Designing a minibinder against a DUF695 domain-containing protein

The target is a DUF695 domain-containing protein from Bacteroidota.

Target sequence: MMTWEEVKMDTQKVYPKSSITVFLMDTEQGKPATHWVDKAYKDYSYKRFCPFNCLVSIDLSDRFNVSKANIDTVEIENYFKEELRKVCVCHLLARVTTDNGFDLELYLDDVEEALKKFRTLENDPDRLLNFNCEITEDNDWENIEGLLR

Starting binder sequence: GLIEVDLTFEDGKLKAIGYYDGVKELEIEKVAPENISEVVDALAEMMRKYRSDEEIKEMVEVIRRKAEQLAQ

In silico complex, binder last:
Amino acid sequence: MMTWEEVKMDTQKVYPKSSITVFLMDTEQGKPATHWVDKAYKDYSYKRFCPFNCLVSIDLSDRFNVSKANIDTVEIENYFKEELRKVCVCHLLARVTTDNGFDLELYLDDVEEALKKFRTLENDPDRLLNFNCEITEDNDWENIEGLLR
Amino acid sequence: GLIEVDLTFEDGKLKAIGYYDGVKELEIEKVAPENISEVVDALAEMMRKYRSDEEIKEMVEVIRRKAEQLAQ
Repeated sequence: MMTWEEVKMDTQKVYPKSSITVFLMDTEQGKPATHWVDKAYKDYSYKRFCPFNCLVSIDLSDRFNVSKANIDTVEIENYFKEELRKVCVCHLLARVTTDNGFDLELYLDDVEEALKKFRTLENDPDRLLNFNCEITEDNDWENIEGLLR
Repeated sequence: GLIEVDLTFEDGKLKAIGYYDGVKELEIEKVAPENISEVVDALAEMMRKYRSDEEIKEMVEVIRRKAEQLAQ
């Protein structure tokens, strides 16, 4: 069996080609919401090496973010993905519409490096926007299974 | 309810769009940059049975942006 360090040397094994499904559905409150998920990860072989579920929450009503409201959401998706990939393996699985913005759901292989990166971004006066993050351990990727199914 | 649209890529090019709304299920093949607007407009027409114009506009925009982002 290859080690995670050996697998990581082959970028094509780590990062599958995207396969996007877009959903239009109602929230529990009856509001319509559009989401997308990358189903390339449905049968992903290396989930156990990336056990850290990371939820990045963007509140577009935040005072700092109001001045940034014209930023394309794809640009925000790429910002977090690219910044985290500088320090760890980072899989961007989904964007989920919320009442005041959206959540990005990611899976990571290194919680300590990710936390250092997020602290740096939070404190950077030139940061793209304000955000909240929550990282929890999820060895079996249970939090995203409903969208991947 | 739920409306689902699947974007299928081959060799970095969008090839097909799948659609499911709980009643109808279909797949539109040979999707390319030159016909994607017509395909998306046809899907929007089908959605009008269940969804408002504002809801459809939002979903269509997500589909277009993802198709653009992932095209080579």

All structures and binding effects here come from computation rather than measurement.

For the D41E variant, which way, if any, does predicted binding move?

Prediction: Neither way. Position 41, in the binder's first helix, makes no stable contact with the target as aspartate or glutamate, so a longer acid probably matters little. The starting design remains the parent sequence.

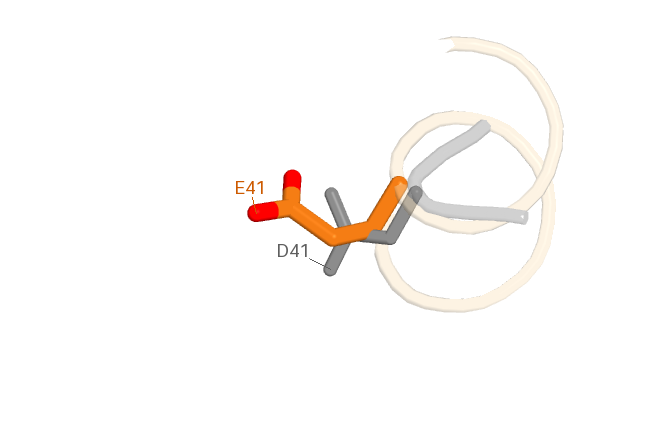
D41E, with no target residue near enough to draw; close-ups show the old side chain gray, the new orange and target residues blue. These views use one predicted model apiece and draw its polar contacts as dashes; the text counts only contacts that most of the models share.

True or false: L2W strengthens predicted binding.

Prediction: False; binding gets weaker. Tryptophan in this binder loop rests against target F23 and M25, as leucine does, but binder R51 loses its salt bridge to target D26. The bulky ring may disturb the fit nearby. Leucine stays.

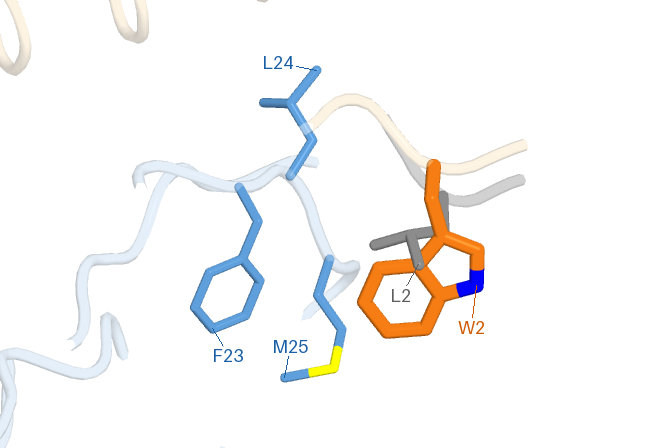
L2W with target F23, L24 and M25.

Is the V5Y variant predicted to be the better binder?

Prediction: No, it is far worse. V5, in the binder's first strand, pairs through backbone hydrogen bonding with V22 in a target strand. With tyrosine, no reliable binding arrangement emerges, perhaps because the ring cannot fit beside the paired strands. Valine stays.

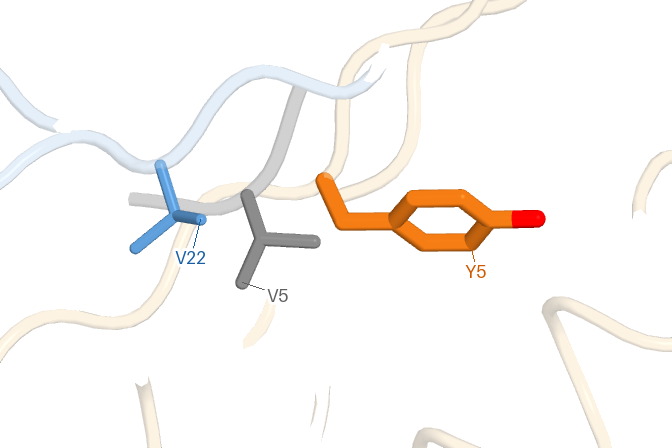
V5Y overlaid on the parent's pose, with target V22.

Would the Q69R variant be preferred over the parent sequence for engaging the target?

Prediction: No, the parent is expected to bind far better. Q69, in the binder's second helix, lies against target V74. Arginine leaves the binder's placement uncertain, although target D72 and E77 offer negative charge nearby. The contacts do not explain why, and the mutation is dropped.

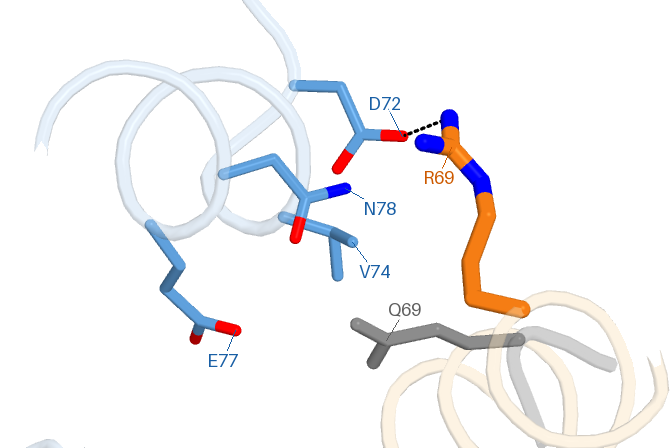
Q69R with target D72, V74, E77 and N78.

Does L2Y impair modelled binding?

Prediction: Yes, binding is impaired. Tyrosine keeps leucine's contact with target F23 but gives up M25, and the bridge from binder R51 to target D26 disappears again. With both aromatics faring worse, the smaller, flexible leucine seems to suit this spot, and it stays.

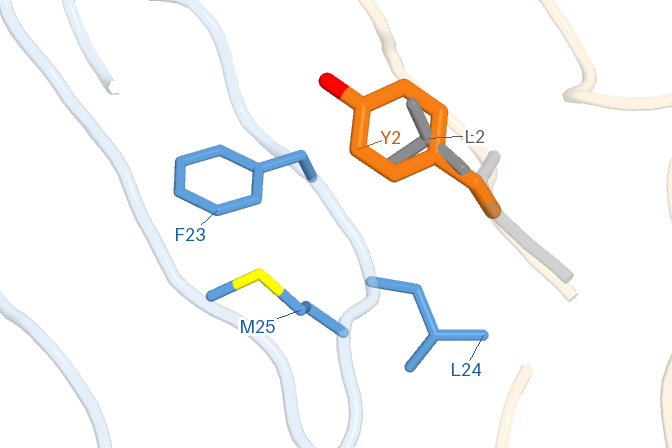
L2Y with target F23, L24 and M25.

For the E61F variant, indicate the direction of any change in predicted binding.

Prediction: Upward, by a large margin. E61, in the binder's second helix, has no lasting target contact, whereas phenylalanine rests against target D72. Binder E58 gains a salt bridge to target R95 and a hydrogen bond to T97, and binder M59 gains a backbone hydrogen bond to target T34, though binder E4 loses its bridge to target K39. Replacing an acid near D72 with a broad neutral ring may ease repulsion and seat the helix better. This variant becomes the parent sequence.

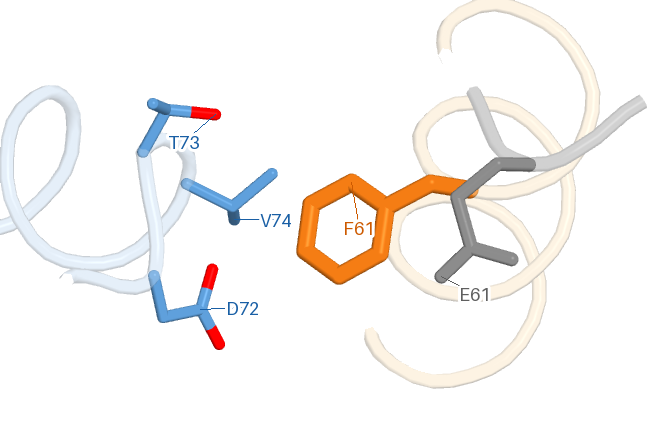
E61F with target D72, T73 and V74.

True or false: E4R improves computed binding.

Prediction: False; binding gets much weaker. E4, on the binder's pairing strand, lies across target T21 and F23, and arginine keeps only F23. The strand slips by two residues, so binder V5 pairs with target L24 and binder L7 with target V22. Positive charge near target K39 may disfavor the original alignment. Glutamate stays.

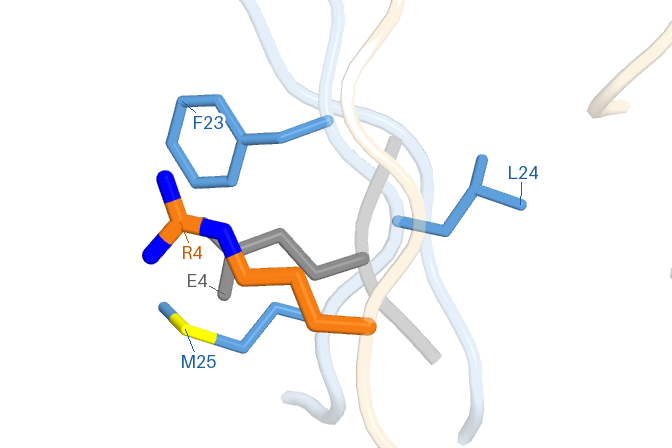
E4R with target F23, L24 and M25, the old binder overlaid on the new pose.

Is the R65N variant predicted to outperform the parent sequence?

Prediction: No, it is worse. From the binder's second helix, R65 forms salt bridges with target D72 and E75 and leans on V74. Short, neutral asparagine only grazes D72 and V74, and binder E58 loses its links to target R95 and T97. Arginine's reach and charge appear to anchor the helix, and it is retained.

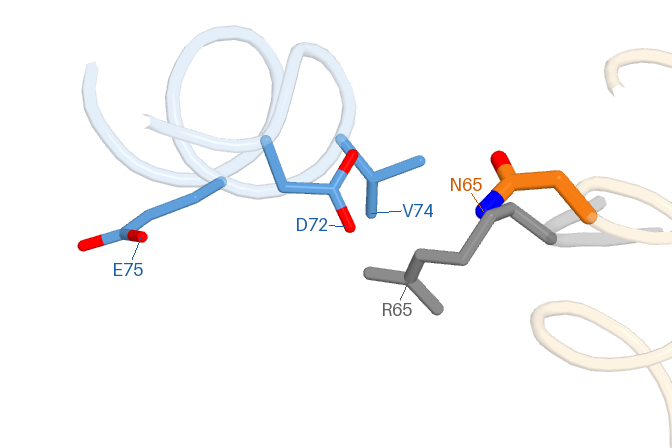
R65N with target D72, V74 and E75.

Would the L7Q variant be preferred over the parent sequence?

Prediction: No, the parent is modelled as far better. Binder L7 pairs its backbone with target I20 and sets its side chain against the same residue. Glutamine yields no dependable complex, plausibly because a polar amide is costly to bury in this hydrophobic spot. Leucine stays.

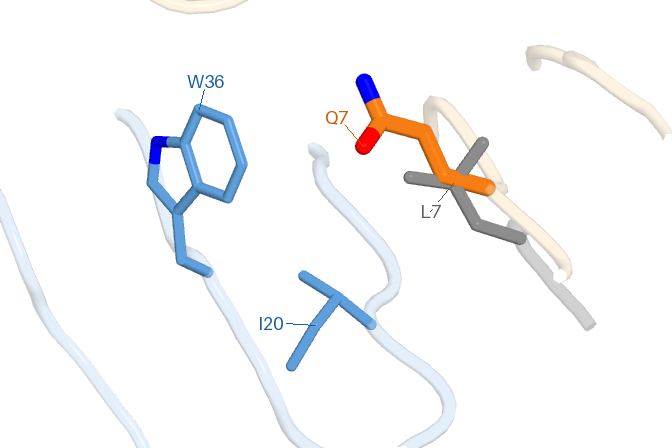
L7Q with target I20 and W36.

Does K66R impair predicted binding?

Prediction: Yes, it does. Both side chains reach from the binder's second helix to lie on target W36 and form a salt bridge with E77. With arginine, however, binder E58 loses its hydrogen bond to target T97 and binder M59 loses its hold on target T34. The broader tip may nudge the helix out of place, so lysine stays.

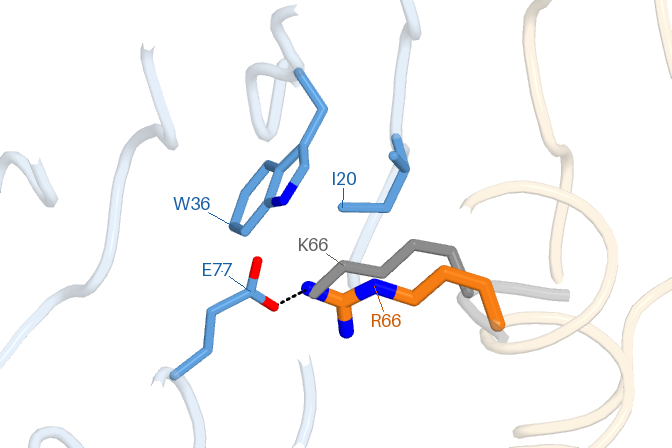
K66R with target I20, W36 and E77.

For the R65V variant, which way, if any, does computed binding move?

Prediction: Sharply downward. Valine cannot reproduce arginine's salt bridges to target D72 and E75, and the binder finds no convincing placement. As with asparagine, lost charge and reach are the likely cause, perhaps compounded by valine's poor fit in helices. Arginine stays.

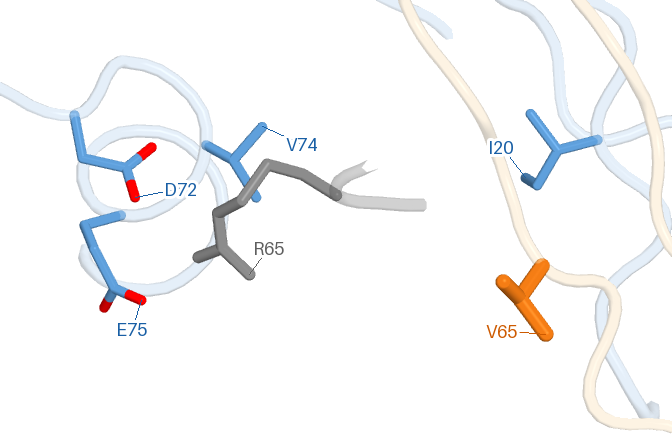
R65V overlaid on the parent's pose, with target I20, D72, V74 and E75.

True or false: V62T strengthens modelled binding.

Prediction: False; binding is essentially unchanged. Threonine, similar in shape to valine, preserves the second helix's packing against target V22 and T34 and adds a hydrogen bond to R95. That bond may merely repay the cost of burying a hydroxyl. The parent keeps valine.

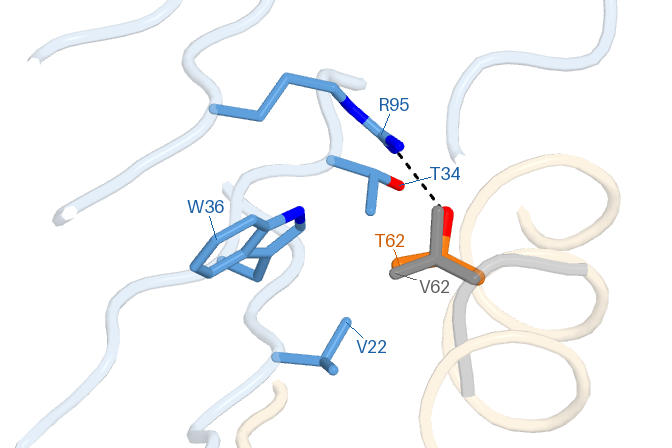
V62T with target V22, T34, W36 and R95.

Is the E4K variant predicted to be the better binder?

Prediction: No, it is far worse. Lysine keeps glutamate's contact with target T21, loses F23 and places its charge close to target K39. Together with E4R, this suggests that a positive side chain is unwelcome here, even though the parent's glutamate no longer bridges to K39. The mutation is discarded.

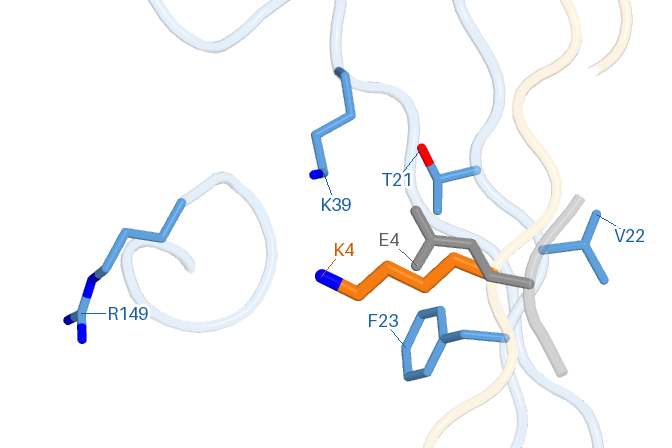
E4K with target T21, V22, F23, K39 and R149.

Would the L70T variant be preferred over the parent sequence for engaging the target?

Prediction: No, the parent is expected to bind much better. L70, late in the binder's second helix, covers target S18 and I20, while threonine reaches only I20. The binder's strand slips as it does with E4R, suggesting that leucine's hydrophobic bulk helps hold the alignment. Leucine stays.

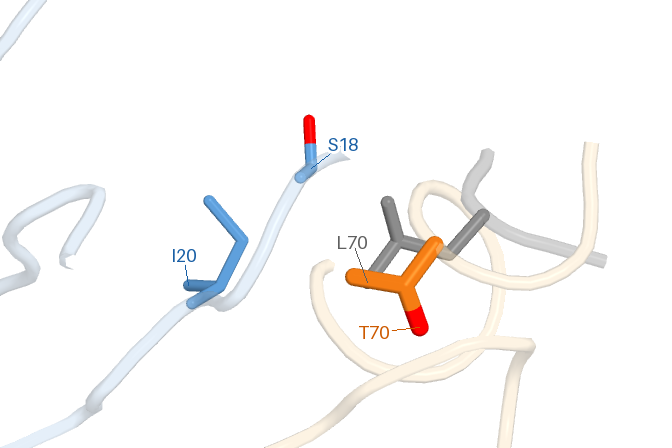
L70T with target S18 and I20.

Does V5L impair computed binding?

Prediction: Yes, severely. Leucine preserves the backbone pairing with target V22 and adds side-chain contact there, but binder R51 loses target L24 and D26, and binder E58 loses target R95. As with tyrosine, extra bulk may push other parts of the interface out of position. Valine stays.

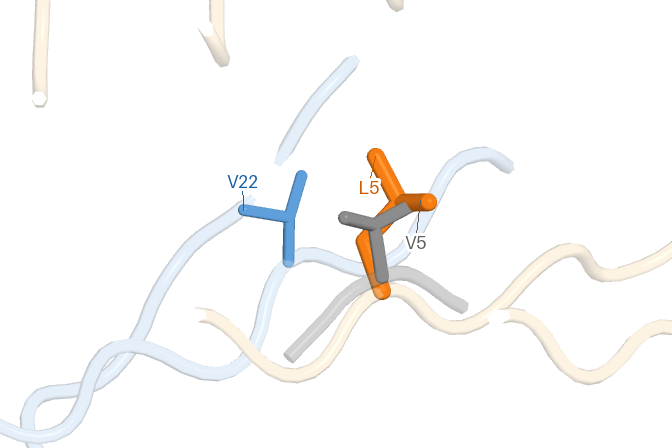
V5L with target V22.

For the R51Y variant, indicate the direction of any change in predicted binding.

Prediction: Strongly upward. R51, in a binder loop, touches target L24 and forms a salt bridge with D26. Tyrosine keeps the L24 contact without the bridge, and binder T8 now meets target S19, while a few contacts elsewhere lapse. A ring may cover hydrophobic L24 better than a charged chain does, though the contacts alone do not account for so large a gain. This variant becomes the parent sequence.

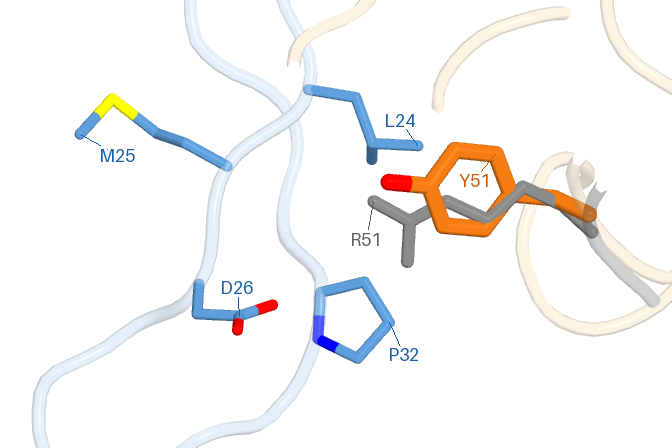
R51Y with target L24, M25, D26 and P32.

True or false: F9Y strengthens predicted binding.

Prediction: False; binding is about the same. F9, in the binder's first strand, rests against target K17, whereas tyrosine makes a hydrogen bond involving the backbone with that residue. The exchange appears to be even, and phenylalanine stays.

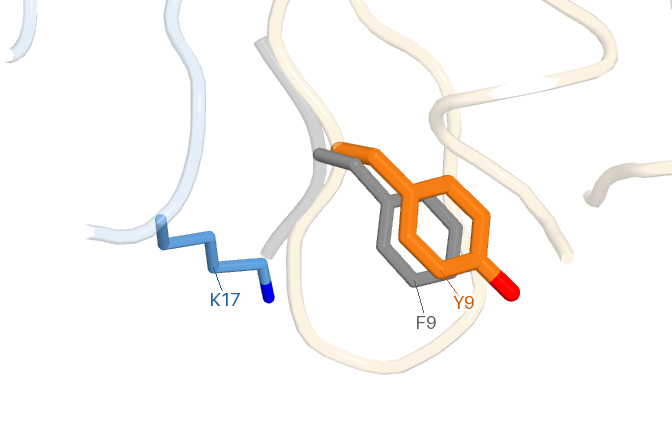
F9Y with target K17.

The best design carries E61F and R51Y. It is predicted to bind far better than the starting design, with a confidently modelled interface.

Final binder sequence: GLIEVDLTFEDGKLKAIGYYDGVKELEIEKVAPENISEVVDALAEMMRKYYSDEEIKEMVFVIRRKAEQLAQ

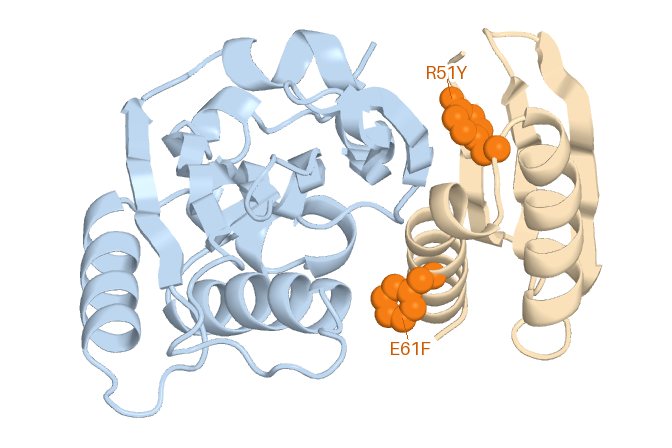
The final complex, with the target pale blue, the binder pale orange and side chains that differ from the start as orange spheres.

The predictions favor a binder strand whose I3, V5 and L7 pair with target L24, V22 and I20, respectively. Along this stretch of the binder, they prefer leucine to tryptophan or tyrosine at position 2, glutamate to a positive residue at 4, compact valine at 5 and hydrophobic leucine at 7.

The binder's second helix supplies most of the remaining interface. M59, V62 and I63 cover target V22, with threonine tolerated at 62, and binder E58 bridges to target R95. Toward the target's acidic D72, E75 and E77, the predictions favor phenylalanine over glutamate at binder position 61, arginine at 65 and lysine at 66. They also favor glutamine at 69, leucine at 70 against target S18 and I20, and tyrosine at loop position 51 against target L24.

They argue against extra bulk at binder positions 2 and 5, short neutral residues at 65, polar replacements at 7 and 70, and arginine at 66 or 69, even with target acids close by.